Biochemist: The target is peptidyl-tRNA hydrolase: MRGHASPYSNMAAPGTAAGAATATALVQYVVLRGDLARSWSLGAVVAQGCHAALAAAHAHWHHPDTRAYLSAGGAMRTVVLEAPDEAALTALAQTLQQHSIDHEVWTEQPENVPSCLALRPYPKDQVHPHLKKFKLLK

The starting nanobody, numbered sequentially along its chain, is: QVQLQESGGGLVQAGGSLRLSCAASGSLDNVFSRGWYRQAPGKEREFVAAILGIGSTRYADSVKGRFTISRDNAKNTVYLQMNSLKPEDTAVYYCAVKKEDLERTFYWGQGTQVTVSS

Predicted complex (target, then binder):
């Protein structure tokens, strides 16, 4: 039982394993190019999301939020958004870099085609302002 | 299975042009790209150009502005127009189909020789 304390102020120092029922839930955002998704099979689209999500989690494995997210016993939240084209995806990557928000862009080689971007797991409120203009992938 | 047959290679003087063709048969489901690669003697096979399933094209820096990839979907054929050829373009040119799967499966043609004399 966590008591009355706020998840951030009464939790132990940063890096304490999560699991707080009252804390902001961790989300992994995945942003996929809608133009590519509509030309590919469903399996190919899913694979791109998996590539980006795994790359982001692997690259930021040491981060406490990533470890807490992956250890949550099946309570992972993944949100898949759509960027309309390559320019939109690239602009998002630049914005995330500018704000020091950890992410990975999956790029198909040798053609050098960015297809998908994923953030590491974050509390929703930390990253939502940069993502709110993108719609759910339908 | 995909089967690919290149044609159009040959000997050409520097500054000249050639047009390569690649006819495909078999299953073209789940194609990420169709394209061209080349291999000079003693070197690794390298990317030249591709046309993606959505129609956009990509080129290696060494050929941008000189080579143009296009397709004819009715004939299941991809073309490579090569202009302003240089001796360093000398290679065996391979047509390829890259499938969209976890293994990144490639299907290759047998290759066509392009020789650019100075």

Structural biologist: Every structure and binding outcome here is a computed prediction, not a measurement.

Biochemist: The first design makes F32->Y in the binder's CDR1. With no reliable starting pose, F32 has no contacts to name. Is the change harmful or helpful to the complex?

Structural biologist: Harmful, by prediction. The variant has no reliable pose either, so there is no structural explanation. The starting sequence remains the current lead.

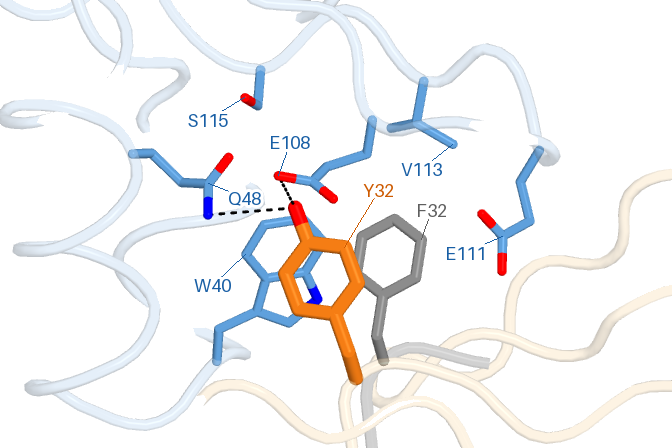
F32->Y near target W40, E108 and E111, with the old side chain gray, the new one orange and target residues blue. These views use one predicted model apiece and draw its polar contacts as dashes; only those that persist from model to model count as bonds in the text.

Biochemist: Binder N30, also in CDR1, likewise has no assignable partner. Does the N30->T variant lose affinity for the target?

Structural biologist: Yes, predicted affinity is lost, so N30 stays. The binder's placement is still too uncertain to say why.

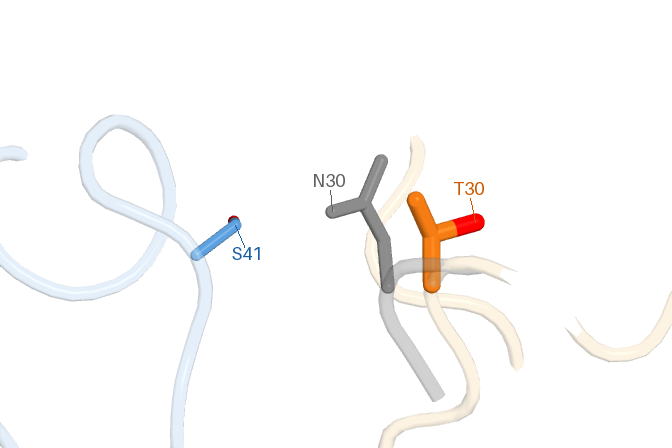
N30->T beside target S41.

Biochemist: How does binding shift, if at all, with E100->Y in CDR3, where the glutamate's contacts are also unknown?

Structural biologist: It shifts upward in the prediction, making this the current lead. A credible pose appears, with binder Y100 resting on target A44 and hydrogen bonding to target Q48 and E108. The ring probably supplies useful packing against the target's helix, while removing a negative charge may ease the approach to an acidic surface.

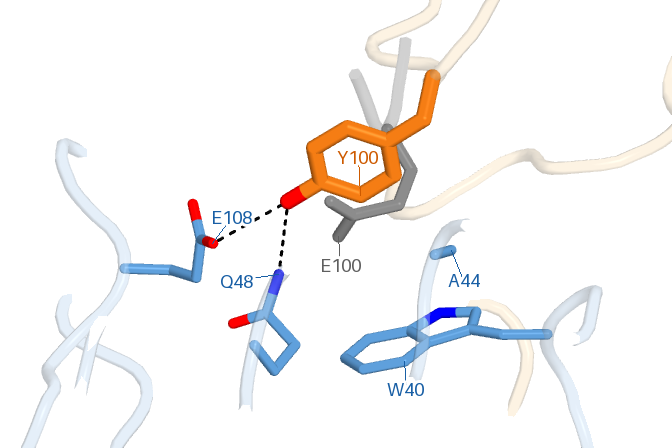
E100->Y with target W40, A44, Q48 and E108.

Biochemist: Next, N30->M comes with R58->Y in CDR2. Binder N30 hydrogen bonds to target S41, including its backbone. Binder R58 forms a salt bridge with target E86, lies against E111 and V113, and bonds to the N112 backbone, but sits near the target's positively charged R33. Is the pair harmful or helpful?

Structural biologist: Helpful, as modelled, and both changes enter the current lead. Binder M30 lies against target W40 and S41, while Y58 hydrogen bonds to target R33 and E86 and covers V113. The binder's F32 backbone also gains a hydrogen bond to target W40, and binder A50 meets target E111. Tyrosine may suit this spot because it engages both charged neighbors without repulsion, though this design alone cannot separate the changes.

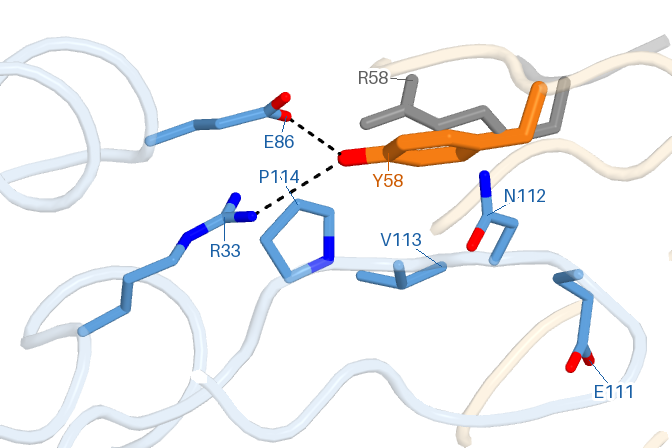
R58->Y with target R33, E86, E111 and V113.

Biochemist: In CDR2, binder A50 touches target E111, and in CDR3, F106 only grazes target P110. Does a variant with A50->V and F106->N lose affinity?

Structural biologist: Yes, it is expected to bind more weakly, and neither change is kept. V50 still meets target E111, but N106 has no consistent partner. The binder's framework Y37 leaves target P110 and hydrogen bonds to E111, binder S33 loses its bond to that glutamate, and M30 comes off target W40. Either change could be disturbing the fit around the target's P110 loop.

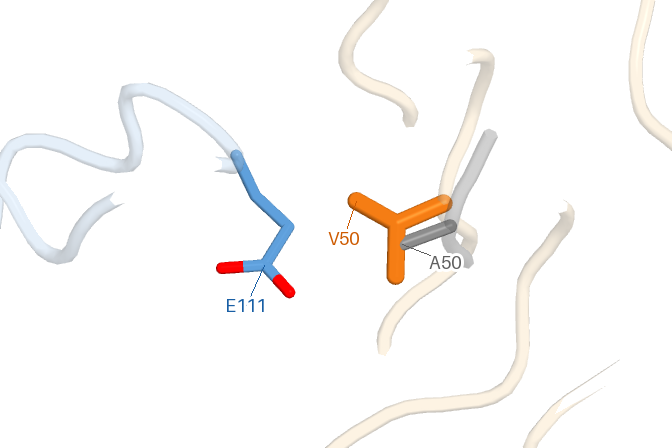
A50->V beside target E111.

Biochemist: Now F32->Y is made in the current lead, where F32 contacts target W40 and E108 and its backbone hydrogen bonds to W40. Can you tell me how binding shifts?

Structural biologist: It doesn't shift appreciably in the prediction, so F32 stays. Y32 keeps the interactions with target W40 and touches A44 in place of E108. Binder Y100 gains contact with target G43 but loses its bond to E108. The added hydroxyl seems tolerated here, although the same change was unfavorable in the starting sequence, so the background matters.

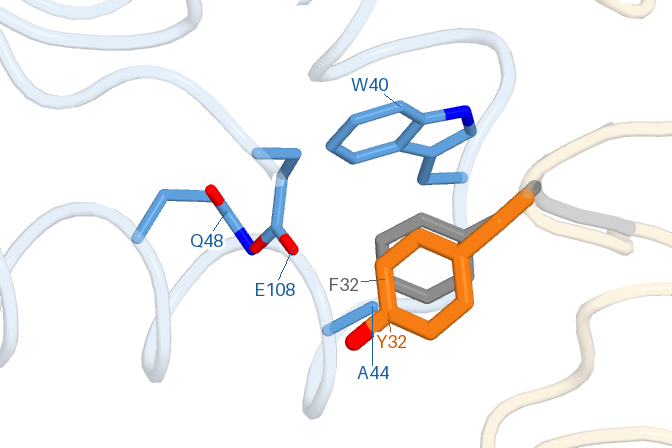
F32->Y with target W40, A44, Q48 and E108.

Biochemist: Binder Y58 hydrogen bonds to target R33 and E86 and rests on V113. Is Y58->N harmful or helpful?

Structural biologist: Very harmful to predicted binding, and Y58 stays. N58 settles against target E111 and bonds to its backbone, giving up the tyrosine's partners. Asparagine is probably too short to reach the charged pair, and it has no ring to cover the valine.

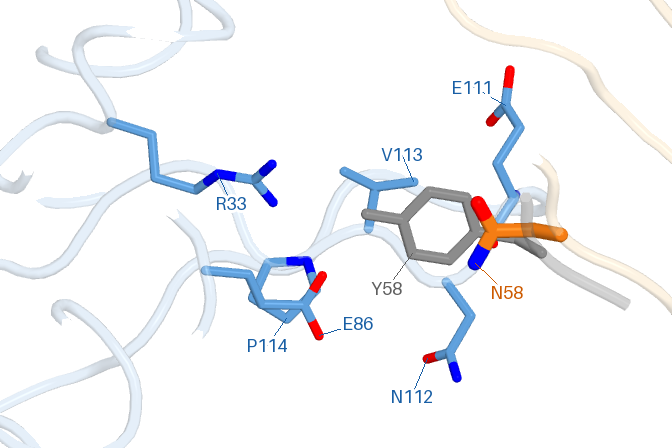
Y58->N with target R33, E86, E111 and V113.

Biochemist: M30->N restores the original residue where methionine lies against target W40 and S41. Does this variant lose affinity?

Structural biologist: No, it gains predicted affinity and becomes the current lead. N30 only brushes target S41. Binder Y100 picks up target G43, while its hydrogen bond to target E108 and binder F32's contact there disappear. Those contacts don't readily explain the gain. However, this design differs from the earlier E100->Y lead only by R58->Y, which isolates that tyrosine as beneficial.

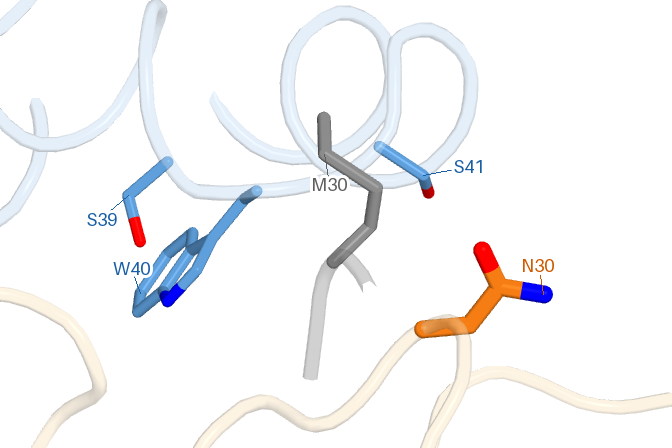
M30->N with target S39, W40 and S41.

Biochemist: In CDR2, binder I54 sits against D35 on a target helix. Which way, if any, does binding move with I54->M?

Structural biologist: Sharply downward in the model, so I54 stays. M54 touches target L36 as well as D35, so the contacts don't account for the drop. Possibly the compact, branched isoleucine fits better than a long, flexible chain.

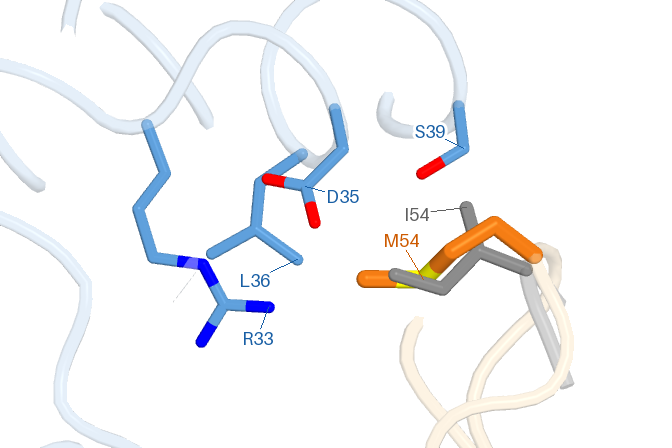
I54->M with target R33, D35, L36 and S39.

Biochemist: Take I54->N with F106->D, where I54 contacts target D35 and F106 now rests on target P110. Does that harm or help the complex?

Structural biologist: It is predicted to harm it, and both are dropped. N54 hydrogen bonds to target D35, but D106 finds no lasting contact. Binder Y37 trades target P110 for a bond to E111, binder S33 loses its bond to that glutamate, and binder K98 loses its salt bridge with target E108. Replacing a ring with a negative charge near this acidic loop may be costly, but the blame can't be assigned to one change.

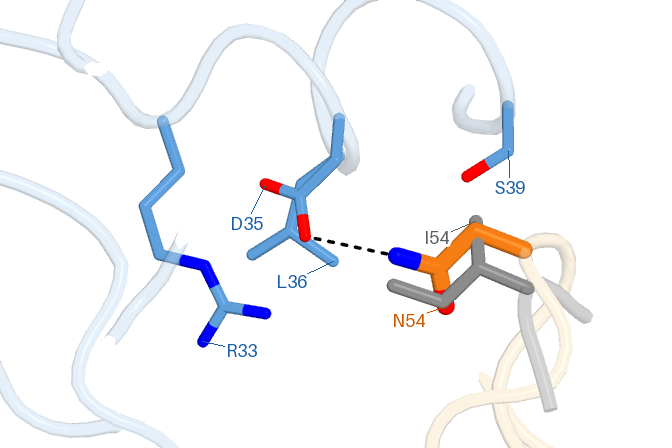
I54->N with target R33, D35, L36 and S39.

Biochemist: Binder V31 in CDR1 makes only glancing contact with target W40. Does V31->I cost any affinity?

Structural biologist: No, computed affinity is preserved, and the current lead keeps V31. I31 is just as peripheral, so its extra carbon probably has little to press against.

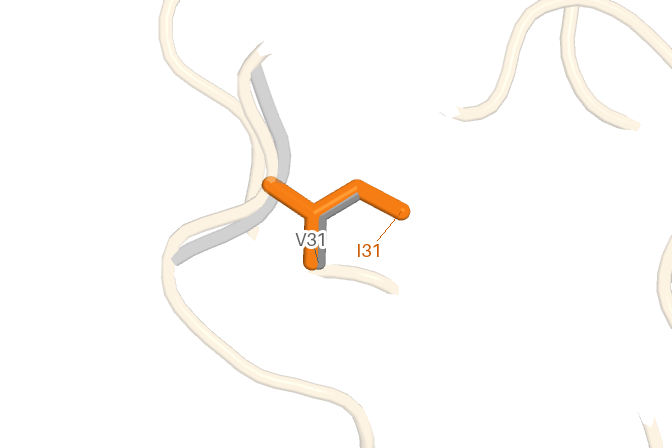
V31->I, with no target residue close enough to be drawn.

Biochemist: Binder L52 in CDR2 leans on V113 in a target strand. How does binding respond to L52->Q?

Structural biologist: Predicted binding falls steeply, and L52 is retained. The variant can't be placed reliably on the target, so there are no new contacts to read. A polar amide is plausibly a poor substitute for leucine's close, nonpolar fit against valine.

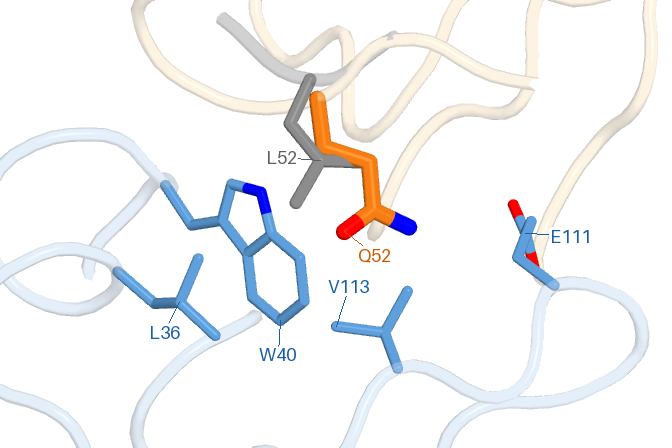
L52->Q laid onto the earlier design's pose, with target L36, W40, E111 and V113.

Biochemist: In CDR3, binder K98 forms salt bridges with target E108 and E111, lies against E111 and hydrogen bonds to the Q109 backbone. Is K98->R harmful or helpful?

Structural biologist: Helpful, according to the prediction, and it joins the current lead. R98 keeps those interactions and adds packing against target E108 and P110, while binder S33 gains packing on target E111. Arginine's broad, flat guanidinium group probably fits this acidic loop more fully while preserving the positive charge.

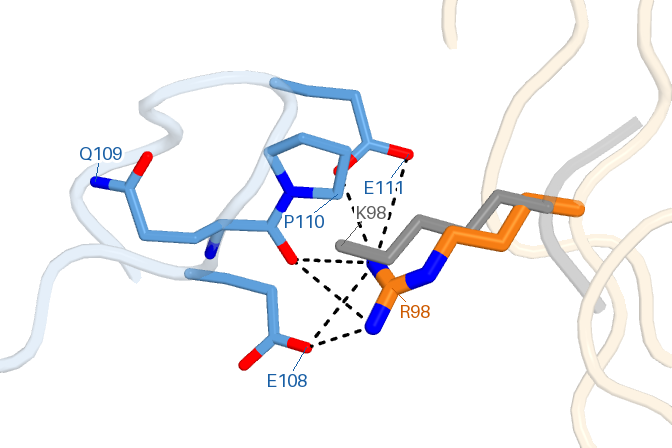
K98->R with target E108, Q109, P110 and E111.

Biochemist: Binder Y58 bonds to target R33 and E86 and lies against E86 and V113, while F106 covers target P110. Is affinity lost with Y58->R and F106->I together?

Structural biologist: Yes, the predicted loss is large, and neither is kept. R58 makes a salt bridge with target E86 and touches E111 and V113, but again sits near R33. I106 has no stable contact. Binder F32 loses its backbone bond to target W40 and moves from A44 to E111 and V113. Binder A50 leaves target E111, and Y100 gains a bond to target Q48. Charge repulsion would fit the earlier comparison at position 58, though losing the ring at 106 may contribute.

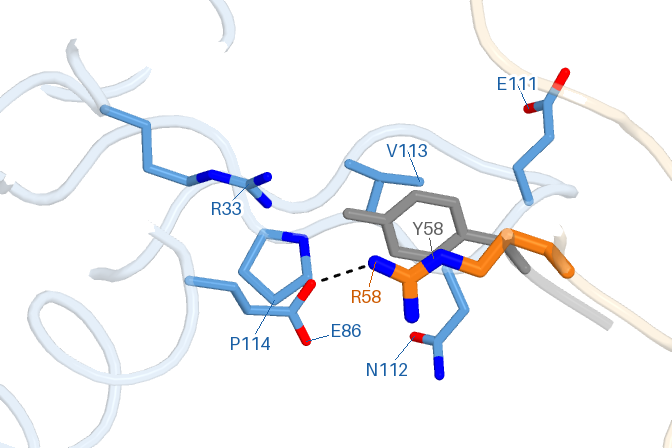
Y58->R with target R33, E86, E111 and V113.

Biochemist: L52->W puts a larger hydrophobic group where the binder's leucine meets target V113. How does binding shift, if at all?

Structural biologist: Far downward, as computed, so L52 stays. No dependable pose emerges. Since glutamine also fares badly, I infer that this position needs leucine's size and shape as well as its nonpolar character.

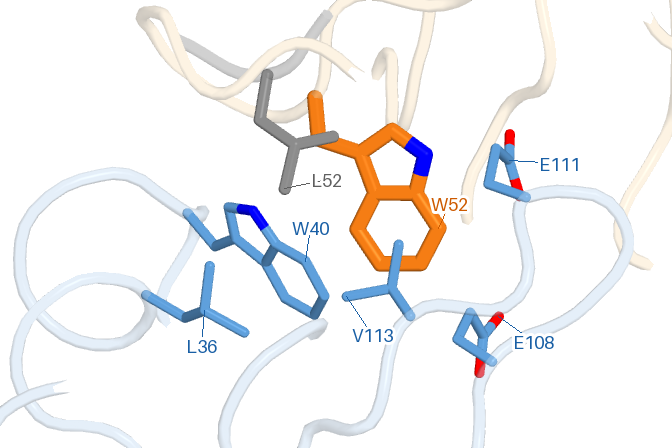
L52->W with target L36, W40, E111 and V113.

Biochemist: Now Y58->N is paired with Y100->I. Y58 engages target R33, E86 and V113, and Y100 lies on target G43 and A44. Is the combination harmful or helpful?

Structural biologist: Strongly harmful in the prediction, leaving the current lead unchanged. N58 only bonds to the target's N112 backbone, and I100 moves to target W40. Binder F32 loses its bond to target W40 and exchanges A44 for E111, and binder R98 comes off target P110. A new salt bridge from binder R104 to target E108 apparently can't compensate. Y58->N is already very unfavorable alone, so the isoleucine's own effect is unclear.

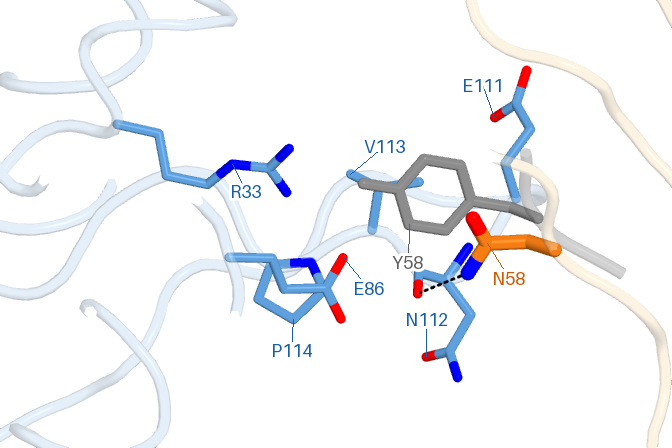
Y58->N with target R33, E86, N112 and V113.

Biochemist: Binder F32 nestles against target W40 and A44, with its backbone bonded to W40, and Y100 covers target G43 and A44. Does the variant with F32->V and Y100->S lose affinity?

Structural biologist: Yes, a great deal of predicted affinity, and both rings are retained. The variant has no trustworthy pose. The smaller side chains probably leave the surface around target A44 poorly covered, though their separate effects are unknown.

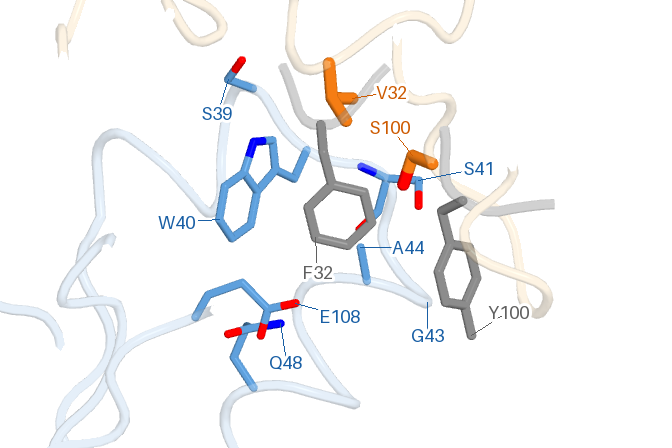
F32->V and Y100->S laid onto the earlier design's pose, with target W40, G43, A44 and Q48.

Biochemist: Consider F32->H with R98->Y. F32 has those same contacts with target W40 and A44, and R98 lies along the target loop from E108 to E111, pairing with both glutamates. Where does binding go?

Structural biologist: It is expected to drop sharply, and neither change is adopted. The binder again can't be positioned with confidence. Tyrosine cannot replace the salt bridges, and histidine is smaller and more polar than phenylalanine, so either could be responsible.

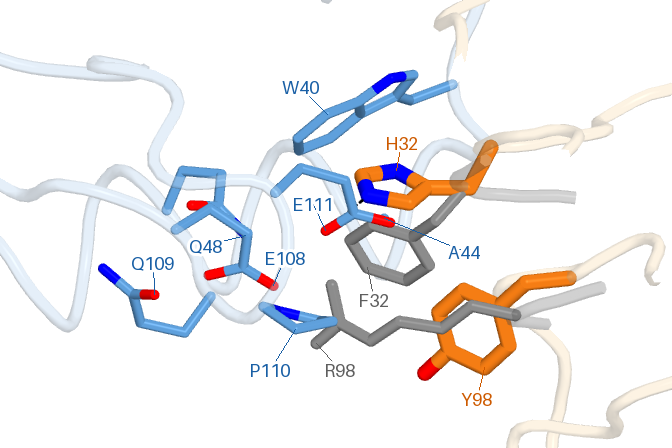
R98->Y and F32->H with target W40, A44, E108 and E111.

Biochemist: Which design comes out best overall?

Structural biologist: The one carrying R58->Y, K98->R and E100->Y. Its predicted binding is far better than the start's, with moderate confidence in the modelled interface. Its sequence is: QVQLQESGGGLVQAGGSLRLSCAASGSLDNVFSRGWYRQAPGKEREFVAAILGIGSTYYADSVKGRFTISRDNAKNTVYLQMNSLKPEDTAVYYCAVRKYDLERTFYWGQGTQVTVSS

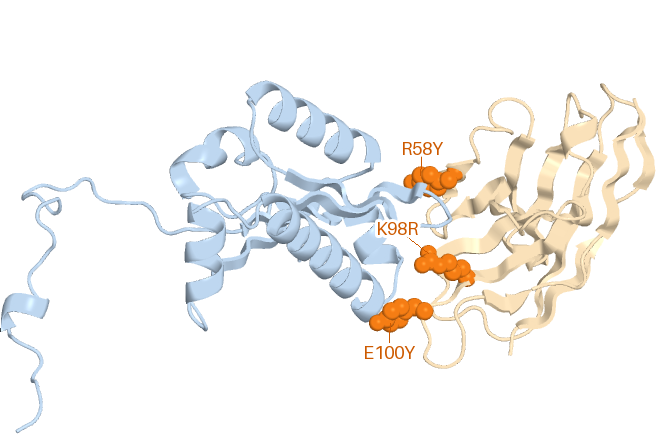
The whole final complex, with the target pale blue, the binder pale orange and the side chains that differ from the start as orange spheres.

Biochemist: What does this target want from a binder?

Structural biologist: The predictions favor a broad, positive side chain against the target's acidic loop from E108 to E111, with arginine preferred to lysine at binder position 98. Binder S33, Y37, F47, A50 and F106 surround that loop. At binder position 58 they favor tyrosine, which is neutral and long enough to hydrogen bond to target R33 and E86 while covering V113. They also favor aromatic rings at binder positions 32 and 100, facing target W40, G43 and A44, and branched nonpolar residues in CDR2, with L52 on target V113 and I54 on target D35 and L36.

They argue against arginine or asparagine at binder position 58, glutamate at 100, glutamine or tryptophan at 52, and methionine at 54 or 30. Designs that replace F106 or shrink the rings at 32 and 100 also fare worse, though that evidence comes only from paired changes. Extra bulk at the peripheral position 31 brings no predicted benefit.